Antibody Fv substitutions against the RNA-binding protein KhpA

The antibody covered a surface of KhpA, an RNA-binding protein from unclassified Elusimicrobiota, where helices rich in lysine and arginine lay beside a short loop and strands of mixed chemistry. Every structure and outcome described here was computed, and none was tested in the laboratory.

Target sequence: MKDVLMYIIGSLVENPQAVKVGVAEDGDVVRFKLEVASSDRGKVIGKEGRVVKSIRTVLQTAAARQNKKVYLDID

Starting Fv: VH: EVQLVESGGGLVQPGGSLRLSCATSGFTFSGYHMSWVRQPPGKALEWLGFIRNEVDGDTTEYSASVKGRFSISRDNSQSILYLQMNTLRAEDSATYYCARSDYDSRAFQYWGQGTSVTVSS VL: DIVMTQSPSSLAVSAGEKVTMSCKSSQSLLDEDLNDNYLAWYQQKPGQSPKLLIYWASVRESGVPDRFTGSGSGTDFTLTINGVQAEDLAVYYCKQSYDLNTFGGGTKLELK

Computed backbone of the complex, before any changes:
């Protein structure tokens, strides 16, 4: 799942070198903490959160086989 | 460290106005929706409204109870959230909190300590 | 507007007991695309700001003890405390965020 997230974000941002992804698991929850350059934050979130919702939907589909929920925090 | 600090509360007469501030630090303020919540002494929490993040145009939504009297704004360059309260009434007496919404879950992960507003003759 | 109803309004239990409290919404809180409910639980201890306990109806916030369990979907939600401790004395609020935000009226937990 981390590799999928890194691939998607790298395709969206102008500054891929600033991208950092932390992963933490707590029971049935997988939490991603995503850092991007300030100028790229809007590209990752998208209008009305549509981009970040799509990213989570993809990650959630990958996690569904393991009965896990995905939480994505964009710093 | 994420911090939210409300200020500007105090004693005000009915019909008066007051502007509350919420100073923020430790996160990219412009990227988050922000809410105001109040709690009269001994009563339940009441959501008042929010202001959307910069990508969504800093647009606002209000609860029916304060719509038309309260106005939320933000200064994204200074990372400050504001609540302008007009035509104040005794029932507006409460502790006022600012809160940061998580973009994914919409839960209020971080809260300020609150600032007290008393509307009294 | 979505109405949130919590019950009971208060309860008193002995330390170590199991506590269950209810939160009902007037409309479904389920986002069918995400298969998640926009329902959160908050704890407010006397003289303190509210603290997030549970989001997505069932996911514990970081640092929240596992004796706190959220469950339910759609319109009916439950917070359970399995083995109540003295530090759990608080008022508990549910909040919907499906359409804007609405808090429930709260459930006050007291120890006998």
């Amino acid at each position: 799942m981390k590799d999928v997230l890194m691939y998607i974000i790298g395709s969206l941002v102008e500054n891929p070198q600033a991208v950092k992804v932390g992963v933490a698991e707590d029971g049935d929850v997988v939490r991603f903490k995503l850092e991007v350059a300030s100028s790229d934050r809007g590209k990752v979130i998208g209008k009305e959160g549509r981009v970040v919702k799509s990213i989570r939907t993809v990650l959630q589909t990958a996690a569904a086989r393991q009965n896990k929920k995905v939480y994505l925090d964009i710093d | 460290e994420v911090q939210l600090v409300e200020s500007g509360g105090g004693l005000v007469q009915p019909g008066g106005s007051l502007r509350l501030s919420c100073a923020t630090s430790g996160f990219t303020f412009s990227g988050y929706h922000m809410s105001w919540v109040r709690q009269p002494p001994g009563k339940a929490l009441e959501w008042l409204g929010f202001i959307r993040n910069e990508v969504d145009g800093d647009t606002t939504e209000y609860s029916a109870s304060v719509k038309g009297r309260f106005s939320i704004s933000r200064d994204n360059s200074q990372s400050i959230l504001y609540l302008q309260m007009n035509t104040l009434r005794a029932e507006d007496s409460a502790t006022y909190y600012c809160a940061r919404s998580d973009y994914d879950s919409r839960a209020f992960q971080y809260w300020g300590q609150g600032t007290s507003v008393t509307v009294s003759s | 507007d979505i109405v949130m109803t919590q019950s009971p309004s208060s309860l008193a239990v002995s330390a170590g007991e199991k506590v269950t409290m209810s939160c009902k919404s007037s409309q479904s809180l389920l986002d069918e695309d995400l298969n998640d409910n926009y329902l959160a639980w908050y704890q407010q201890k006397p003289g303190q700001s509210p603290k997030l306990l549970i989001y997505w109806a069932s996911v514990r916030e970081s640092g929240v003890p596992d004796r706190f369990t959220g469950s339910g979907s759609g319109t009916d939600f439950t917070l359970t405390i399995n083995g109540v401790q003295a530090e759990d004395l608080a008022v508990y609020y549910c909040k919907q965020s499906y359409d804007l935000n609405t808090f429930g009226g709260g459930t006050k937990l007291e120890l006998k």

Antibody residues are marked HC (heavy chain) or LC (light chain) and numbered sequentially along each chain; unmarked residues belong to KhpA. Each candidate was built from and compared with the working design, the best one up to that point.

The first candidate was HC Thr28Asn + LC Asp31Leu. The CDR-H1 threonine had rested against Arg41, and the CDR-L1 aspartate had formed a salt bridge with Lys53. Predicted affinity fell sharply, and no reliable pose emerged. Losing a charge partner for Lys53 may have contributed, but the two substitutions were not separated.

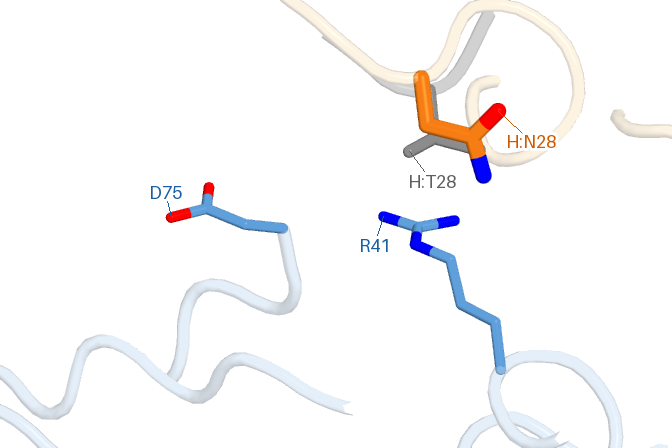
HC Thr28Asn overlaid on the earlier pose, with the old side chain gray, the new one orange, and target Arg41 and Asp75 blue. Only one of the repeated predictions is pictured each time, with dashes for its possible hydrogen bonds; the text follows the consensus of the predictions, so the two can differ.

LC Asp33Gln changed another CDR-L1 aspartate that had paired with Lys53. Computed binding went down steeply, and the Fv could not be placed with confidence. Glutamine can hydrogen-bond but is neutral, which suggested that charge mattered opposite this basic helix.

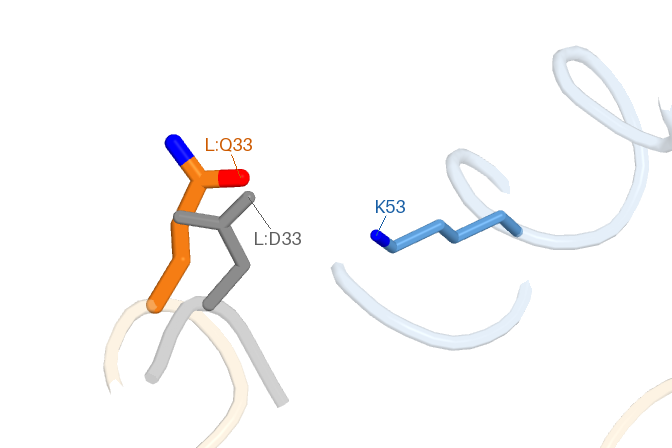
LC Asp33Gln overlaid on the earlier pose beside target Lys53.

LC Val59Lys replaced a CDR-L2 valine that had only grazed Val29 and Arg31. The candidate was predicted to bind much more weakly. Its pose was uncertain, so repulsion between the lysine and Arg31 remained only a possibility.

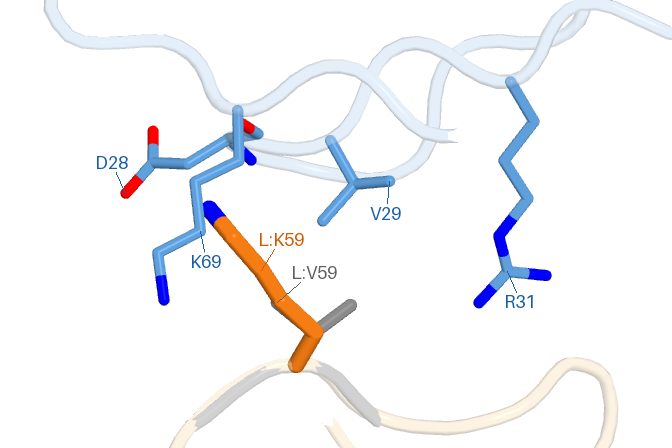
LC Val59Lys overlaid on the earlier pose near target Asp28, Val29, Arg31 and Lys69.

In HC Asp102Tyr + LC Trp56Glu, the CDR-H3 aspartate had sat near the like-charged Asp73, while the CDR-L2 tryptophan had leaned on Arg56. Predicted affinity fell. With no dependable pose, the contacts could not show which substitution was responsible.

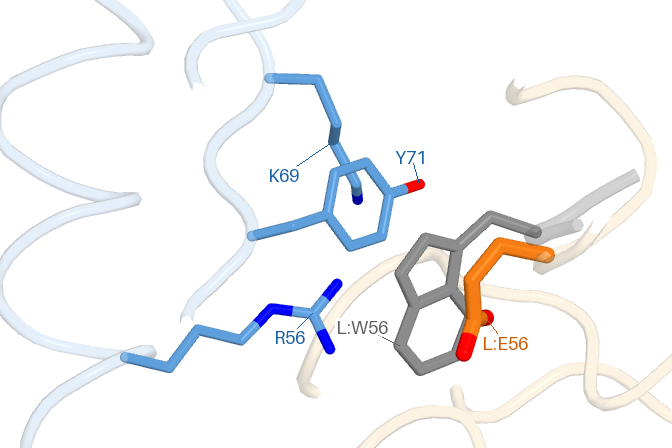
LC Trp56Glu with target Arg56, Lys69 and Tyr71.

HC Asp104Thr altered a CDR-H3 residue that had lain against Arg56 and formed a salt bridge with it. Computed binding went up, and this became the working design. The threonine touched Val52 and hydrogen-bonded to the Leu72 backbone. Elsewhere, LC Tyr55 gained a hydrogen bond to Asp73, while LC Asp31 lost its bridge to Lys53. A small side chain with both a methyl and a hydroxyl probably suited this spot between helix and strand.

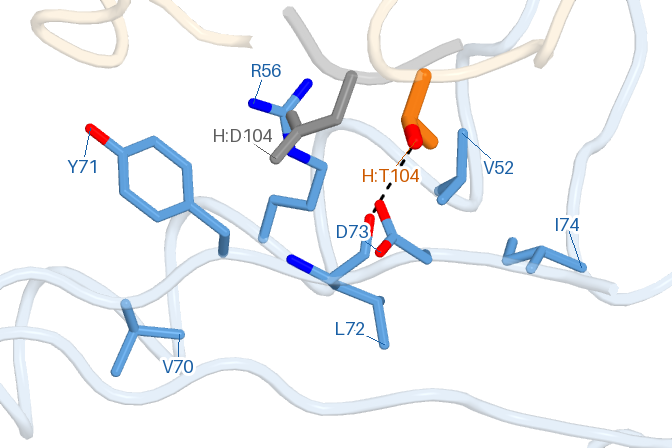
HC Asp104Thr with target Val52, Arg56 and the strand around Leu72.

Next came HC Tyr32Phe + LC Arg60Lys. The CDR-H1 tyrosine had packed against Arg41, and the CDR-L2 arginine had paired with Asp26. Predicted affinity was essentially unchanged, and neither substitution was kept. Phenylalanine preserved the ring contact, whereas lysine lost the salt bridge and merely brushed Arg31. The hydroxyl and the bridge both seemed dispensable in this background.

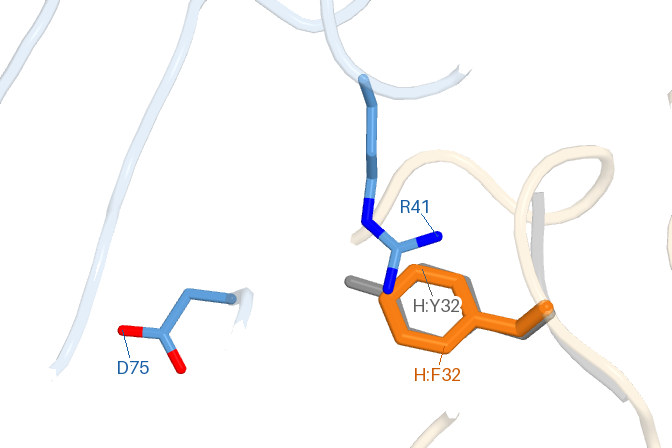
HC Tyr32Phe with target Arg41 and Asp75.

HC Tyr32Asp + LC Leu34Asn replaced the same ring on Arg41 and a CDR-L1 leucine that had touched Arg56 and Thr57, its backbone bonded to Lys69. This candidate was predicted to bind more weakly. Both new side chains made only glancing contacts, the pose shifted, and CDR-H3 lost contacts with Gly49 and Val52. Short polar groups probably packed less well at one or both positions.

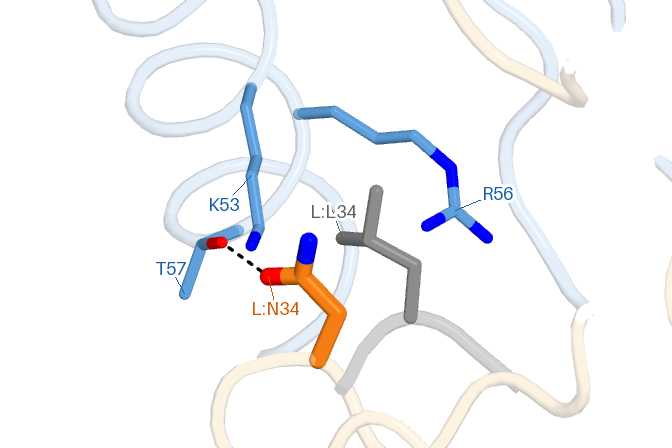
LC Leu34Asn with target Lys53, Arg56 and Thr57.

LC Asp36Glu lengthened a CDR-L1 side chain that had formed salt bridges with Arg56 and Lys69. Computed binding went far down, leaving no trustworthy pose. Since the charge was the same, the extra reach may have fitted poorly with the rest of this particular interface.

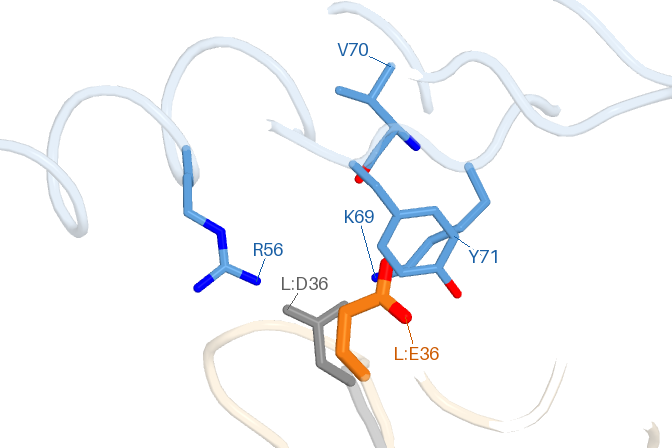
LC Asp36Glu overlaid on the earlier pose near target Arg56, Lys69, Val70 and Tyr71.

HC Asp102Asn + LC Asp36Glu combined that change to the partner of Arg56 and Lys69 with an amide in place of the acid near Asp73. Predicted affinity rose sharply, and both substitutions entered the working design. The asparagine hydrogen-bonded to Asp73 and the Ile74 backbone. The glutamate bridged to Arg56 and lay against Tyr71, and HC Arg100 gained a salt bridge with Asp75. Only the asparagine distinguished this candidate from the previous one, so turning repulsion into hydrogen bonding was the likely cause. Whether the glutamate helped in its company remained unknown.

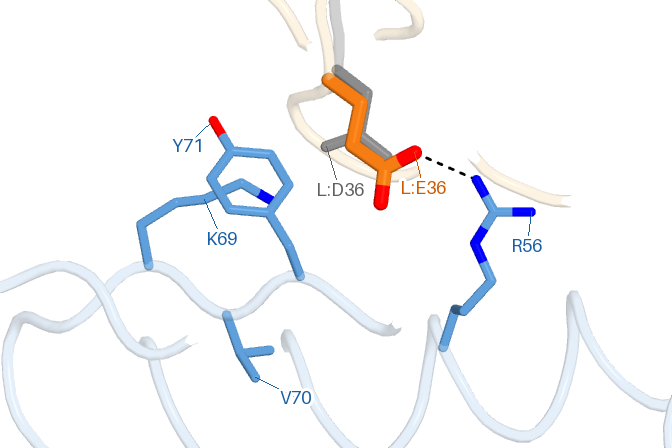
LC Asp36Glu with target Arg56, Lys69, Val70 and Tyr71.

HC Thr28Val changed a threonine that by then only skimmed Ser38. Computed binding stayed about level, and the working design kept threonine. Valine settled against Ser38, while HC Tyr32 lost a hydrogen bond to Arg41, perhaps an even trade.

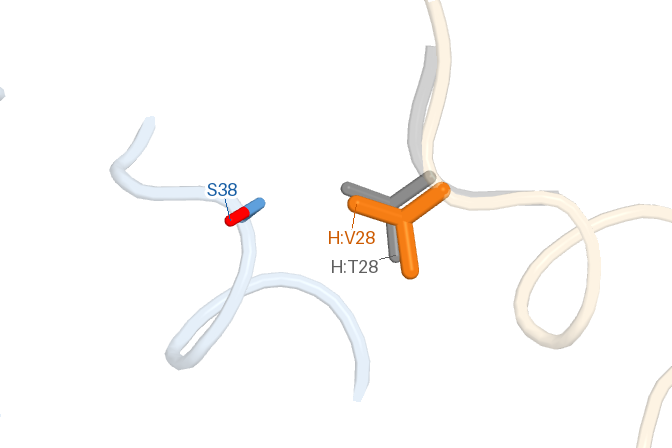
HC Thr28Val with target Ser38.

In HC Phe29Leu + LC Asn35Asp, the CDR-H1 phenylalanine had made no lasting target contact, and the CDR-L1 asparagine had bonded to Lys69 through its backbone. The candidate was predicted to bind more tightly, and both substitutions were carried forward. The aspartate kept that bond and added a salt bridge to Lys69, while the leucine also lacked a steady contact. The new charge pair was a plausible explanation, although neither change was tried alone.

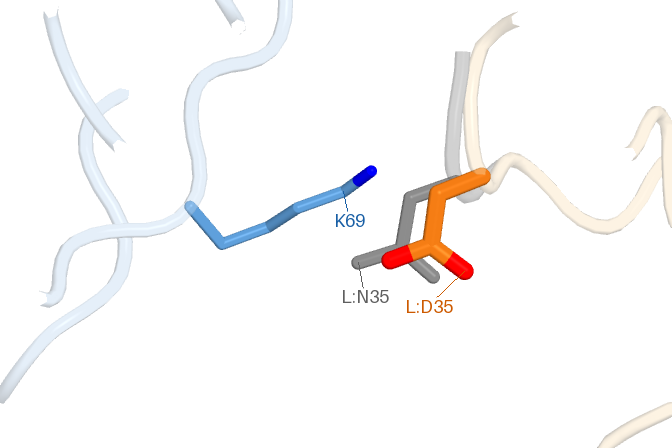
LC Asn35Asp with target Lys69.

HC Thr104Tyr + HC Phe108Met changed CDR-H3 twice. The threonine had nestled among Val52, Arg56 and Ile74 and bonded to the Leu72 backbone; the phenylalanine had no stable target contact. Predicted affinity fell steeply. Tyrosine touched Val52, Lys53 and Arg56 but lost the strand contacts, and HC Asn102 lost its bond to Ile74. The ring was probably too bulky, though the methionine may also have disturbed the loop.

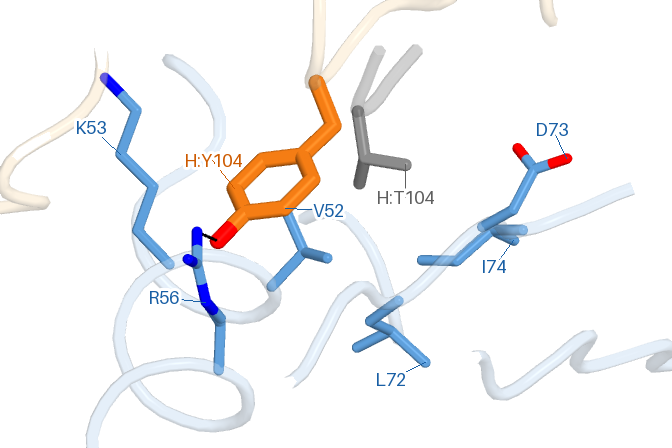
HC Thr104Tyr with target Val52, Lys53, Arg56 and Leu72 to Ile74.

HC Thr28Ser + HC Asn102Leu replaced the threonine that skimmed Ser38 and the asparagine bonded to Asp73 and Ile74. Computed binding went down markedly. Serine remained as marginal as threonine, while leucine scarcely reached Asp73, and HC Tyr32 came away from Asp75. Leucine's side chain cannot hydrogen-bond, making it the likelier cause, though it was not tested separately.

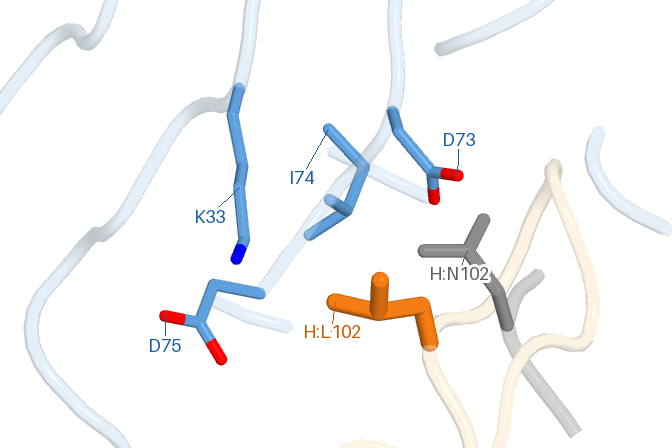
HC Asn102Leu with target Lys33, Asp73, Ile74 and Asp75.

LC Trp56Ile exchanged the CDR-L2 tryptophan, which now lay across Tyr71, Leu72 and Asp73. The candidate was predicted to bind far more weakly. Isoleucine reached only Tyr71, and HC Tyr32 again lost Asp75. The broad indole ring apparently covered the strand as a smaller, branched group could not.

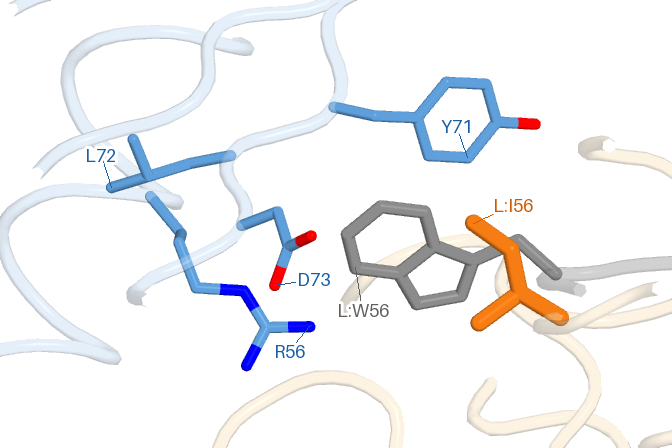
LC Trp56Ile with target Arg56, Tyr71, Leu72 and Asp73.

In HC Val55Pro + HC Tyr103Arg, the CDR-H2 valine had touched Lys47, and the CDR-H3 tyrosine had covered Ile45, Gly49 and Val52, bonding to the Gly49 backbone. Predicted affinity fell greatly. Proline made little contact with Lys47. Arginine lay against Ile45 and the like-charged Arg41, which lost its contacts with HC Gly31 and HC Tyr32. Repulsion and lost aromatic packing probably contributed, though the proline's share was unresolved.

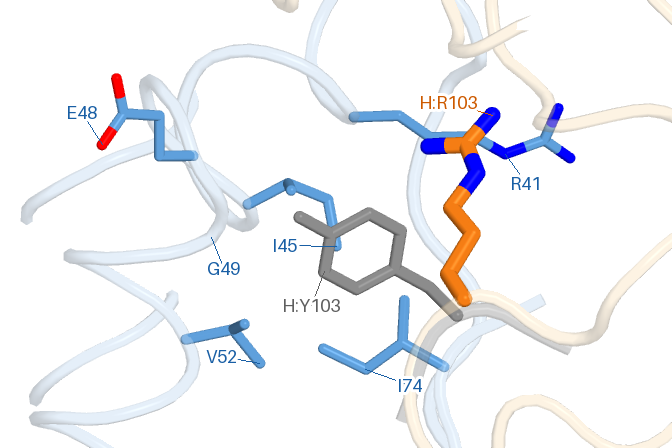
HC Tyr103Arg with target Arg41, Ile45, Gly49 and Val52.

The best design overall was HC Phe29Leu + HC Asp102Asn + HC Asp104Thr + LC Asn35Asp + LC Asp36Glu. It was predicted to bind far more tightly than the starting Fv, and its interface was modelled with confidence.

Final Fv: VH: EVQLVESGGGLVQPGGSLRLSCATSGFTLSGYHMSWVRQPPGKALEWLGFIRNEVDGDTTEYSASVKGRFSISRDNSQSILYLQMNTLRAEDSATYYCARSNYTSRAFQYWGQGTSVTVSS VL: DIVMTQSPSSLAVSAGEKVTMSCKSSQSLLDEDLDENYLAWYQQKPGQSPKLLIYWASVRESGVPDRFTGSGSGTDFTLTINGVQAEDLAVYYCKQSYDLNTFGGGTKLELK

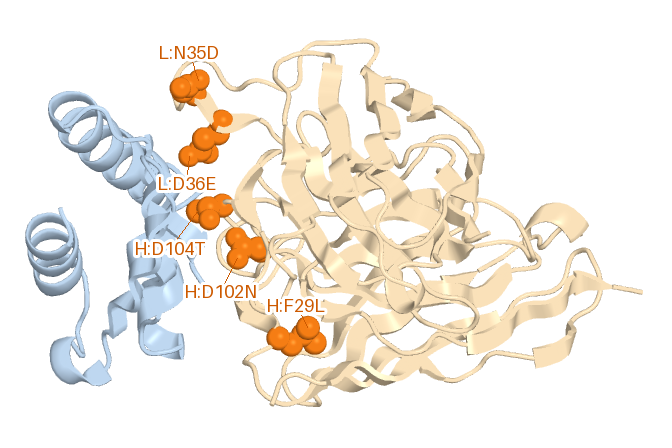
The final complex, with KhpA pale blue, the Fv pale orange and the substituted side chains as orange spheres.

The predictions favored a binder that held the target strand from Tyr71 to Asp75 while offering acidic groups to the basic residues beside it. In CDR-H3, that meant a neutral hydrogen-bonding amide at HC 102, an aromatic ring at HC 103 over Ile45 and Val52, and a compact threonine at HC 104. LC Trp56 supplied broad cover for the strand, with further packing from a ring at HC 32 and leucine at LC 34. Acids at LC 33, LC 35 and LC 36 met Lys53, Lys69 and Arg56 respectively, although glutamate at LC 36 fared well only alongside HC Asn102.

The predictions disfavored neutralizing LC Asp33, adding positive charge near Arg31 or Arg41, and shrinking LC Trp56. Candidates with a bulky ring at HC 104, or with leucine or tyrosine at HC 102, also fared poorly. Charge matching alone was an incomplete guide: at HC 104, close fit and a hydrogen bond to the target backbone were preferred to a salt bridge.